# Antibody Fv variants against a flavobacterial monooxygenase

The target was an antibiotic biosynthesis monooxygenase from Flavobacteriia.

Target sequence: MNNLPEKPAYAVLFISEREVDPAPEGYPEMDDATMKEVSTIEGFIGFDVARTGKDGIFISYWRNVKAIEEWKHNKLHKAAKAEGHARWYDAYRTVICKIEHFDDFRRK

Starting Fv, with heavy (HC) and light (LC) chains each numbered sequentially: VH: QVQLQESGPGLVKPSETLSLTCTVSGFSVSDSDWHWVRQAPGKGLEWLGVIRGDGSADYNTPFTSRLTISVDTSKNQFSLKLSSVTAADTAVYYCARKKRNAFEHWGQGTLVTVSS VL: EIVLTQSPDFQSVTPKEKVTITCRASQSVYYFLHWYQQKPDQSPKLLIKHVDILESGIPSRFSGSGSGTDFTLTINSLEAEDAATYYCQQYQSLPLTFGQGTKLEIK

Folding the sequences together gives this model.
């Protein structure tokens, strides 16, 4: 679980089943590229990820809907989604949530 | 185009409050994340805190009890107040604008000396 | 708190040589790392953002690499004006932290 540099207002959940474990061909390279690209979006806060075999949950945290829309229309991100739909994922689900409550704890 | 300028007293007595102002030109103070960073003589950079466009602030852990960062939109300025200062607070103080997660714009810095 | 440890602390270098500065994070910062250059009596200047993206106006002799916990700043052919102190900075979590700095001097 990652620490966040500020309190988020929105979370985007991407829940997926990849076609092969540990990763489809080309997936790690595009994943790295999109991670670098998303970090340049004003209003992107951070993320959490958990993977078990082919299954993955990726949560991105956002300051506002404008930032989510900018990322949705980003050309690299759209190319990544197209490749994922065509090749990498057997199934996926995207959920956009407004956060009603945020609380954080880490044992020292 | 965007310019940041620190101003305030260069000398502060121990136990008093250090007060600095950053004047912003070329951009509205209400539309960005504004940071204070300091550098003790011969030392590295230390992040102090941030104030955001929505008025929220976060402070580095050692400073939470004595640091306040505030904004004055009518003057297009943001400010730092650090109470109960000691010689350890002697440093060059920078204001900085964070854009797309990087400190792209910095003020020139102002040296504040804490001395009797 | 994420501690960034740079190596070396200081290096005296000859012009046109390749210089490598490392930054190691106490826990993963993914790609959320920047490099700054600070010349004597000047403000820090953003040099490389997001590990490997050169800021506008920065010469191509500068490059960055790495991910996770290990990062490198490279100057492929050092020039005299590159004498400065270099800092890495993580933005993955608060507090934002800087490395202790690496000072480069010209022989």
């Amino acid at each position: 679980m990652n620490n966040l540099p500020e309190k988020p207002a929105y979370a985007v959940l991407f829940i997926s089943e990849r076609e092969v474990d540990p990763a489809p061909e080309g997936y790690p390279e595009m994943d790295d590229a999109t991670m670098k690209e998303v970090s340049t979006i004003e209003g992107f806060i951070g993320f959490d990820v958990a993977r078990t075999g082919k299954d993955g949950i990726f949560i991105s945290y956002w300051r506002n809907v404008k930032a989510i829309e900018e990322w949705k229309h980003n050309k690299l991100h759209k190319a990544a989604k197209a490749e994922g739909h065509a090749r990498w994922y057997d199934a996926y689900r995207t959920v956009i949530c407004k956060i009603e409550h945020f609380d954080d704890f880490r044992r020292k | 185009q965007v310019q940041l300028q620190e101003s305030g007293p260069g000398l502060v007595k121990p136990s008093e409050t250090l007060s600095l102002t950053c004047t912003v030109s070329g951009f509205s103070v209400s539309d960005s994340d504004w940071h204070w960073v300091r550098q003790a003589p011969g030392k590295g950079l230390e992040w102090l805190g941030v104030i955001r466009g929505d008025g929220s602030a976060d402070y580095n852990t050692p400073f939470t009890s004595r640091l306040t960062i505030s904004v004055d939109t009518s003057k297009n300025q943001f400010s730092l107040k650090l109470s109960s200062v000691t010689a350890a607070d002697t440093a060059v103080y920078y204001c900085a604008r964070k854009k797309r997660n990087a400190f792209e714009h910095w003020g020139q810095g102002t040296l504040v000396t804490v001395s009797s | 708190e994420i501690v960034l440890t740079q190596s070396p602390d200081f290096q005296s270098v000859t012009p046109k040589e390749k210089v490598t500065i490392t930054c190691r994070a106490s826990q993963s910062v993914y790609y959320f790392l920047h490099w700054y250059q600070q010349k004597p009596d000047q403000s820090p200047k953003l040099l490389i953002k997001h590990v490997d993206i050169l800021e506008s106006g920065i010469p191509s002799r500068f490059s960055g690499s790495g991910s996770g916990t290990d990062f490198t700043l490279t100057i492929n052919s050092l020039e005299a004006e590159d004498a400065a102190t270099y800092y890495c900075q993580q933005y993955q979590s608060l507090p934002l932290t800087f490395g202790q700095g690496t000072k480069l001097e010209i022989k």

All structures and outcomes below are computed predictions that have not been checked by experiment.

## Design 1: LC F32M and LC Q92F

With LC F32M and LC Q92F in place, the modelled complex stayed about as stable as before. In CDR-L1, LC F32 had rested against target S39, F44 and F47, and methionine kept the first two. In CDR-L3, LC Q92F exchanged a hydrogen bond to the target N3 backbone for packing against target N2 and F47.

Nearby, LC Y30 let go of target N2 and LC H50 lost its hydrogen bond to target S39, while LC Y91 gained one to that serine's backbone. Gains and losses may have cancelled, and the starting Fv remained the parent sequence.

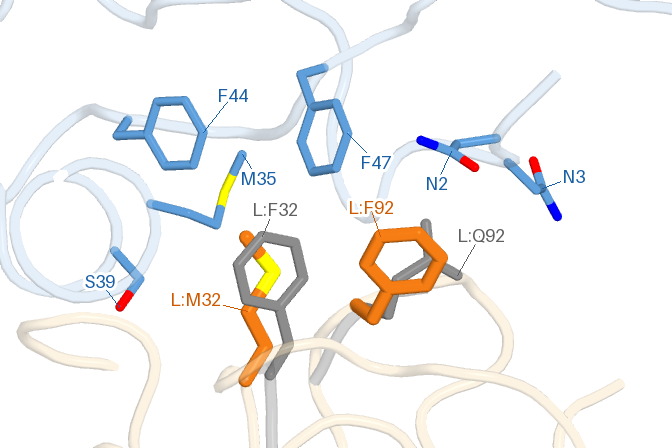
LC F32M and LC Q92F near target N2, N3, S39, F44 and F47, with old side chains gray, new ones orange and target residues blue. The close-ups each come from a single predicted structure, whose polar contacts are dashed; only those that persist from model to model count as bonds in the text.

## Design 2: LC F32E

With LC F32E, the predicted association with the target deteriorated. The Fv could not be placed reliably, so there were no new contacts to inspect. A carboxylate is costly to strip of water, and probably suited the surface around target F44 and F47 poorly. The substitution was dropped.

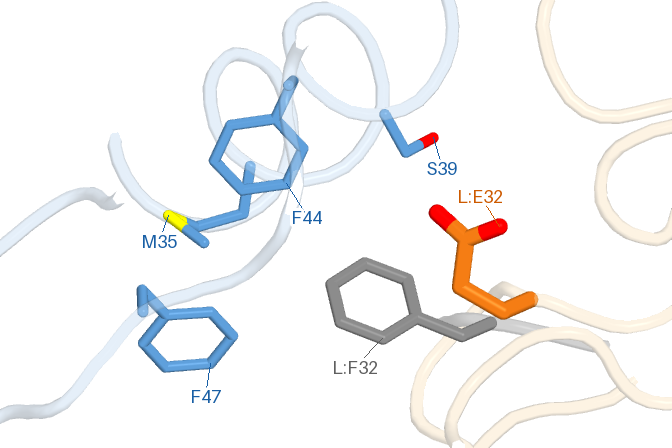
LC F32E beside target M35, S39, F44 and F47.

## Design 3: HC N101D and LC Y91T

HC N101D with LC Y91T made for a far worse predicted binder, and neither was kept. Both original residues had hydrogen-bonded to target S39, with HC N101 of CDR-H3 reaching its backbone. Aspartate lacks the amide's donor group and threonine is much shorter than tyrosine, so either could have broken a bond. No dependable binding mode emerged to show what happened.

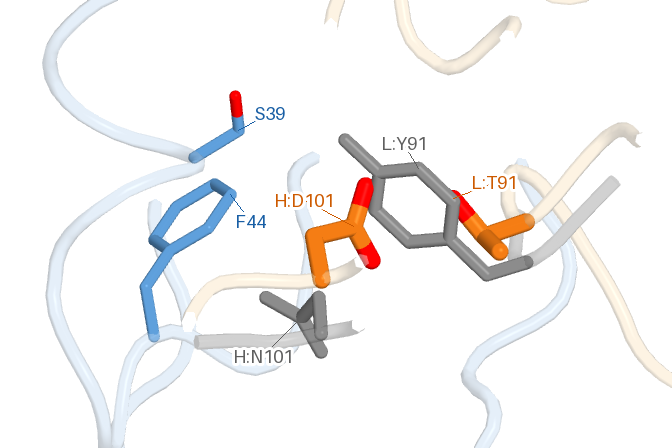
HC N101D and LC Y91T with target S39 and F44.

## Design 4: HC D33E and LC F32L

The variant carrying HC D33E and LC F32L was predicted to perform far worse than the parent sequence and was discarded. Its position on the target was uncertain. HC D33 in CDR-H1 had formed a salt bridge with target R63 while lying close to target E6, an arrangement a longer acid might upset. Leucine may also have fitted the LC F32 site less well, but the two effects could not be separated.

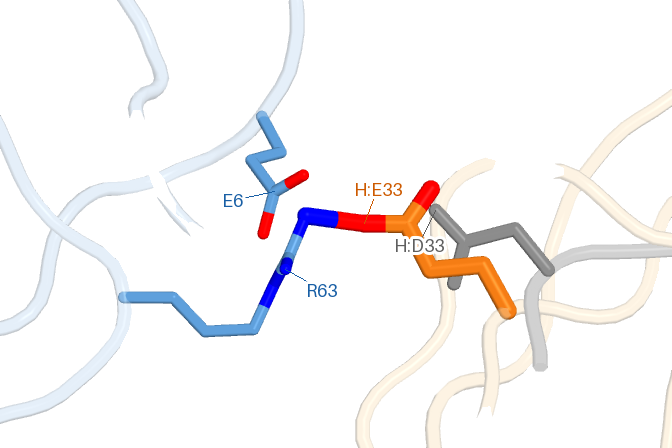
HC D33E with target E6 and R63.

## Design 5: HC R52G and LC S93E

Owing to HC R52G and LC S93E, the computed complex weakened greatly, and the parent sequence stood. HC R52 in CDR-H2 had hydrogen-bonded to the target P5 backbone and both packed against and ion-paired with target E6. LC S93 had leaned on target N3. The variant gave no trustworthy geometry; removal of the arginine side chain was a plausible cause, though the added acid may have contributed.

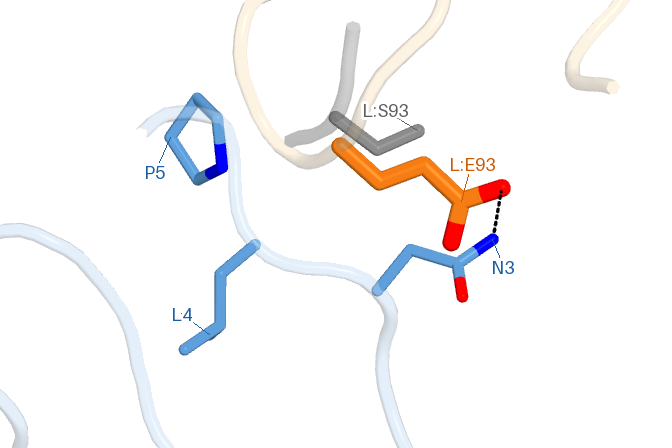
LC S93E alongside target N3, L4 and P5.

## Design 6: HC A57T and HC F103L

With HC A57T and HC F103L, the predicted association improved, and this design became the parent sequence. Neither position, in CDR-H2 and CDR-H3 respectively, made a persistent target contact before or after.

The differences appeared elsewhere. HC K98 gained a salt bridge to target E42, though it also came near the like charge of target R63, and HC N101 gained a hydrogen bond to the target F44 backbone. LC F32 lost contact with target F47, and LC Y91 lost its bond to target S39. The pair may have reseated CDR-H3, but neither substitution was tested alone.

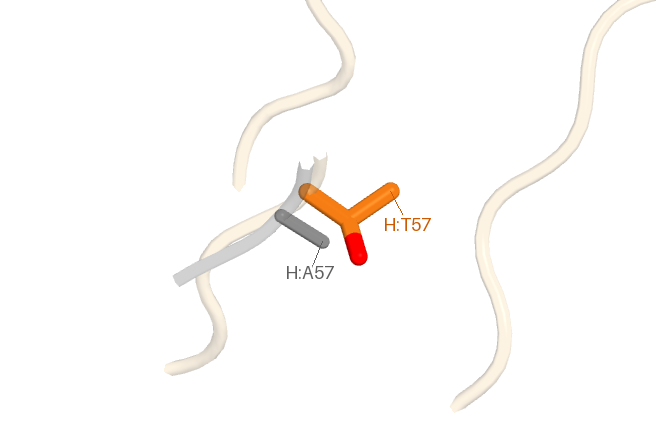
HC A57T, with no target residue near enough to be drawn.

## Design 7: LC D52L

Against the target, LC D52L made for a far worse predicted binder and was rejected. The CDR-L2 aspartate had formed a salt bridge with K36 on a target helix. Leucine still lay against the lysine but offered nothing to its charge, which suggested that the ion pair mattered much more than nonpolar contact here.

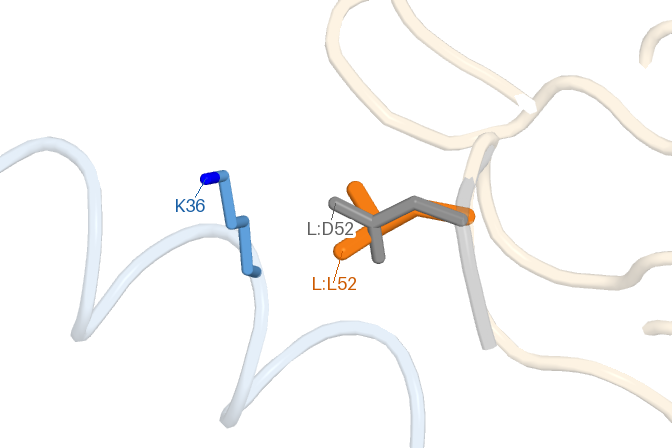
LC D52L next to target K36.

## Design 8: LC Q27K

The LC Q27K variant was predicted to perform on par with the parent sequence and was not retained. The CDR-L1 glutamine had only grazed target N3, and lysine came near the positive charge of target R106. Any repulsion appeared to cost little, perhaps because water screened it at the rim of the interface.

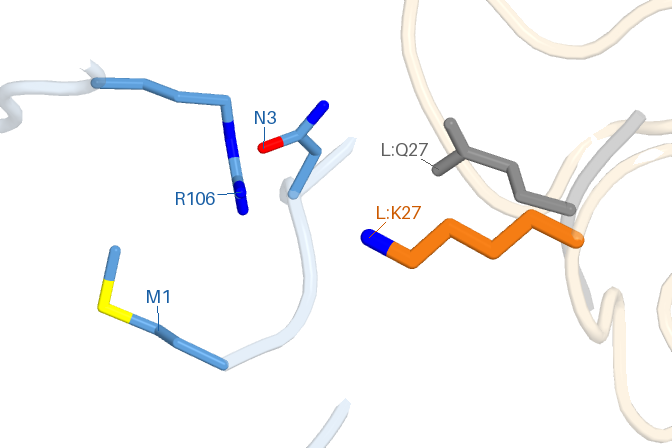
LC Q27K with target M1, N3 and R106.

## Design 9: HC G53I

Owing to HC G53I, the modelled complex strengthened, and the substitution joined the parent sequence. Glycine had made no lasting target contact, and isoleucine merely brushed target R63, too little to explain the gain. A branched residue in place of glycine may have stiffened CDR-H2 beside HC R52.

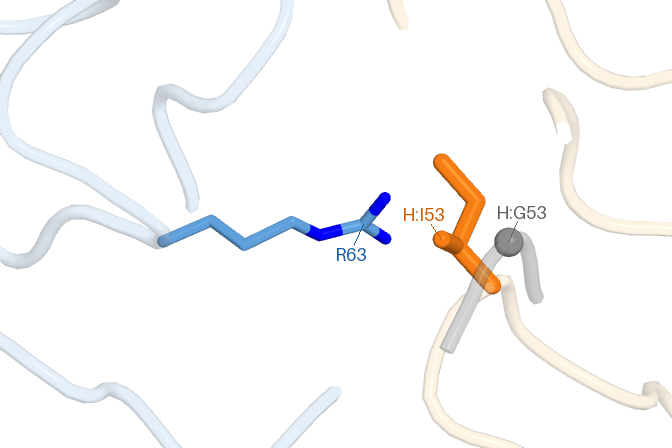
HC G53I near target R63.

## Design 10: LC Y30R and LC F32N

With LC Y30R and LC F32N, the computed association deteriorated, and both were set aside. Arginine preserved the tyrosine's packing against target F47 but lost its hydrogen bond and packing with target N2. Asparagine scarcely reached target S39 and no longer covered target F44. Hydrogen bonds from HC N101 and LC Q92 to the backbones of target S39 and N3 also disappeared. Removing both rings probably loosened the fit of CDR-L1.

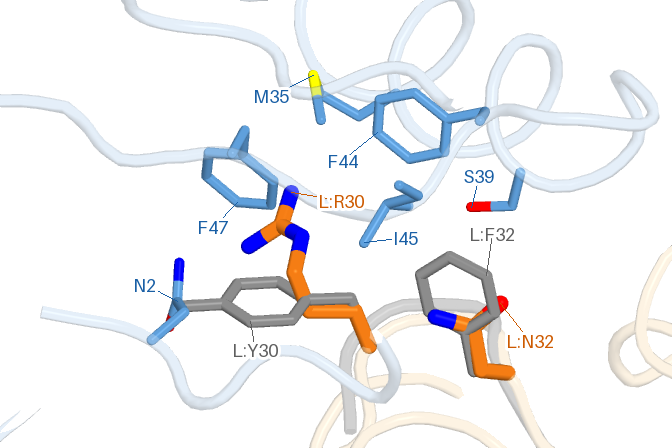
LC Y30R and LC F32N facing target N2, S39, F44 and F47.

## Design 11: LC Y30D

LC Y30D made for a worse binder in the prediction and was not kept. Aspartate still touched target F47 but, like arginine, failed to engage target N2. The neighbouring LC Y31 lost its hydrogen bond to target D32, and new packing between LC D52 and target K36 evidently did not compensate. Tyrosine seemed useful because it spanned both an aromatic and a polar partner.

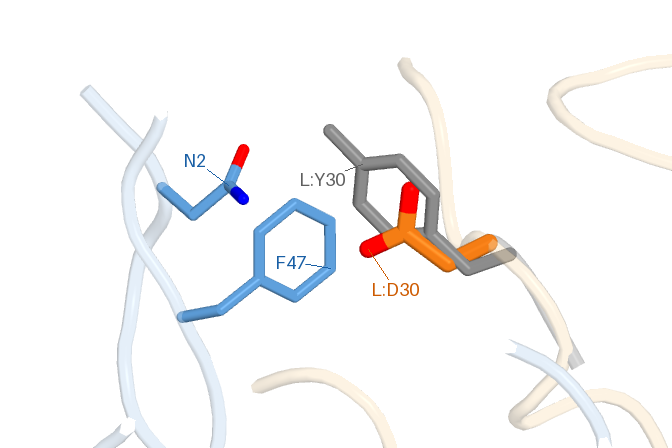
LC Y30D with target N2 and F47.

## Design 12: LC F32H

The LC F32H variant was predicted to perform far worse than the parent sequence, so phenylalanine stayed. Histidine hydrogen-bonded to target S39 and met target F47, but gave up the packing against target S39 and F44. Further away, HC K98 lost its salt bridge to target E42, LC Y91 its contact with target P5, and LC Q92 its bond to the target N3 backbone. A smaller, more polar ring apparently disturbed the seating of both chains.

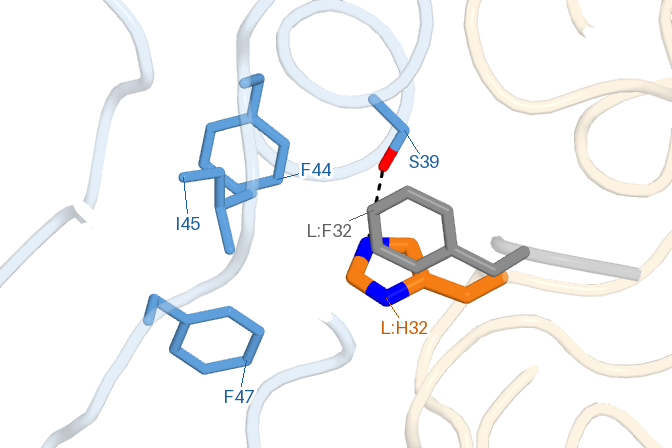
LC F32H among target S39, F44, I45 and F47.

## Design 13: LC H50S

Owing to LC H50S, the predicted complex weakened, and the substitution was dropped. The CDR-L2 histidine had hydrogen-bonded to target S39 and packed against target S39 and T40. Serine made only glancing contact with these and target K36, and HC R100 also lost its packing against target T40. Although it can form hydrogen bonds, serine was probably too short for this gap.

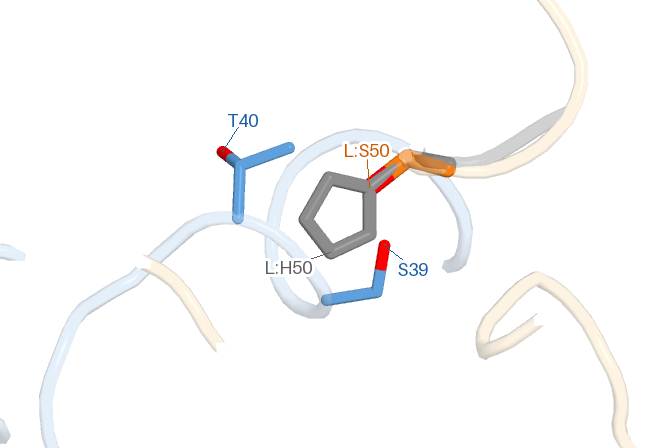
LC H50S opposite target S39 and T40.

## Design 14: HC A102V

With HC A102V, the modelled association improved, and this design became the parent sequence. Neither alanine nor valine touched the target consistently, so the contacts did not explain the result. The larger side chain may have steadied CDR-H3 next to HC R100 and HC N101, which both bonded to the target backbone.

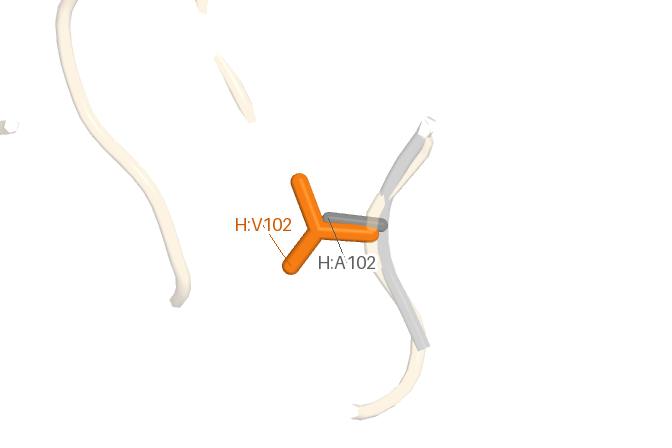
HC A102V, with no target residue within drawing range.

## Design 15: LC L94Y

Against the target, LC L94Y made for a worse predicted binder and was not adopted. Both side chains rested on target P5, so the larger ring gained no new partner, while HC R100 lost its packing against target E42. The extra bulk in CDR-L3 may have shifted the Fv on the target.

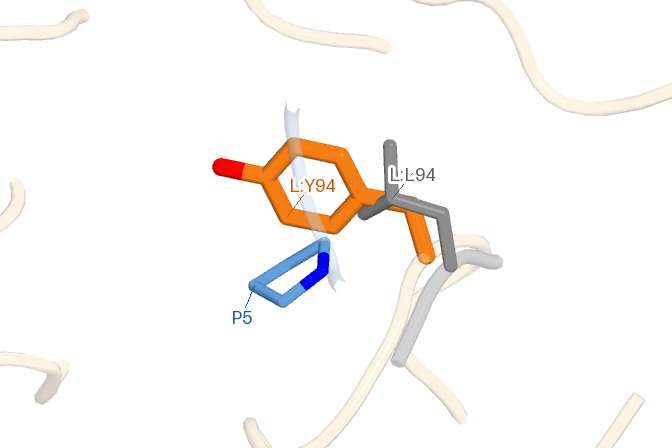
LC L94Y beside target P5.

## Design 16: HC R52H

The HC R52H variant performed worse than the parent sequence in the prediction, and arginine was retained. Histidine still lay against target E6 but lost the salt bridge to it and the hydrogen bond to the target P5 backbone. HC K98 picked up a bridge to target E6, and the like-charge approach to target R63 disappeared. Arginine's reach and charge apparently outweighed both benefits.

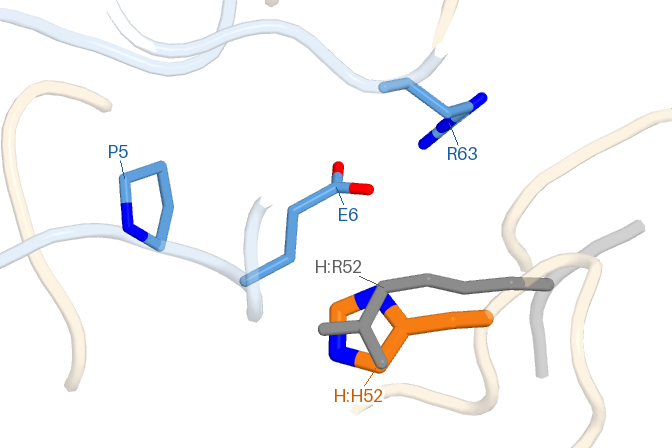
HC R52H with target P5, E6 and R63.

## Design 17: LC I53Y

After LC I53Y, the computed complex remained about as stable as before. The CDR-L2 isoleucine had packed against target K36, and tyrosine extended that contact to target T40. The wider footprint brought no evident advantage, and the parent sequence was left unchanged.

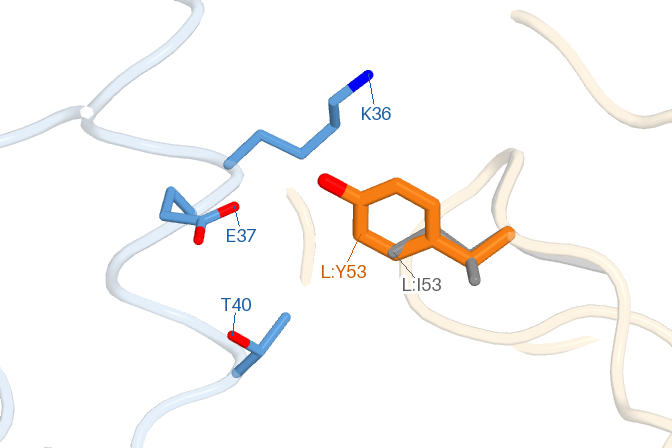
LC I53Y near target K36, E37 and T40.

## The best design

Design 14 ranked highest, carrying HC G53I, A57T, A102V and F103L with the original LC. It was predicted to bind far better than the starting Fv, and its interface was modelled with confidence.

Final sequence: VH: QVQLQESGPGLVKPSETLSLTCTVSGFSVSDSDWHWVRQAPGKGLEWLGVIRIDGSTDYNTPFTSRLTISVDTSKNQFSLKLSSVTAADTAVYYCARKKRNVLEHWGQGTLVTVSS VL: EIVLTQSPDFQSVTPKEKVTITCRASQSVYYFLHWYQQKPDQSPKLLIKHVDILESGIPSRFSGSGSGTDFTLTINSLEAEDAATYYCQQYQSLPLTFGQGTKLEIK

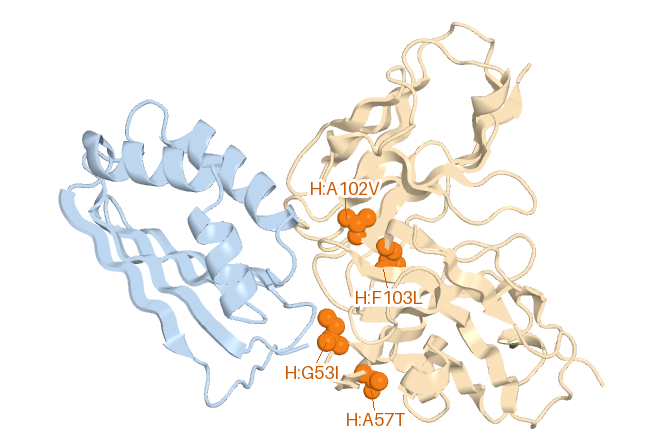
The whole final complex, with the target pale blue, the Fv pale orange and the side chains that differ from the start as orange spheres.

## What this target wants from a binder

The predictions favored complementary charges around the site. Single substitutions supported an acid at LC 52 for target K36 and arginine at HC 52 for target E6 and the P5 backbone. HC D33, K98 and R100 paired with target R63, E42 and E70, respectively, while HC N101 held the backbone of target S39 and F44, though none of these was varied alone.

On the LC, the models preferred phenylalanine at 32 over target S39 and F44, tyrosine at 30 across target N2 and F47, histidine at 50 against target S39 and T40, and leucine at 94 on target P5. LC Y31 covered target D32, M35 and K36 but was never substituted. Polar or charged residues at LC 32, short ones at LC 30 or 50, loss of the LC 52 charge and tyrosine at LC 94 were all disfavored, whereas LC 27 and 53 tolerated the changes tried.

The predicted gains all came from CDR-H2 and CDR-H3 positions with little or no target contact. Overall, the predictions favored keeping the rings and ion pairs that met the target, with isoleucine at HC 53, valine at HC 102 and the HC T57 and L103 pair behind them, probably as support for the binding loops.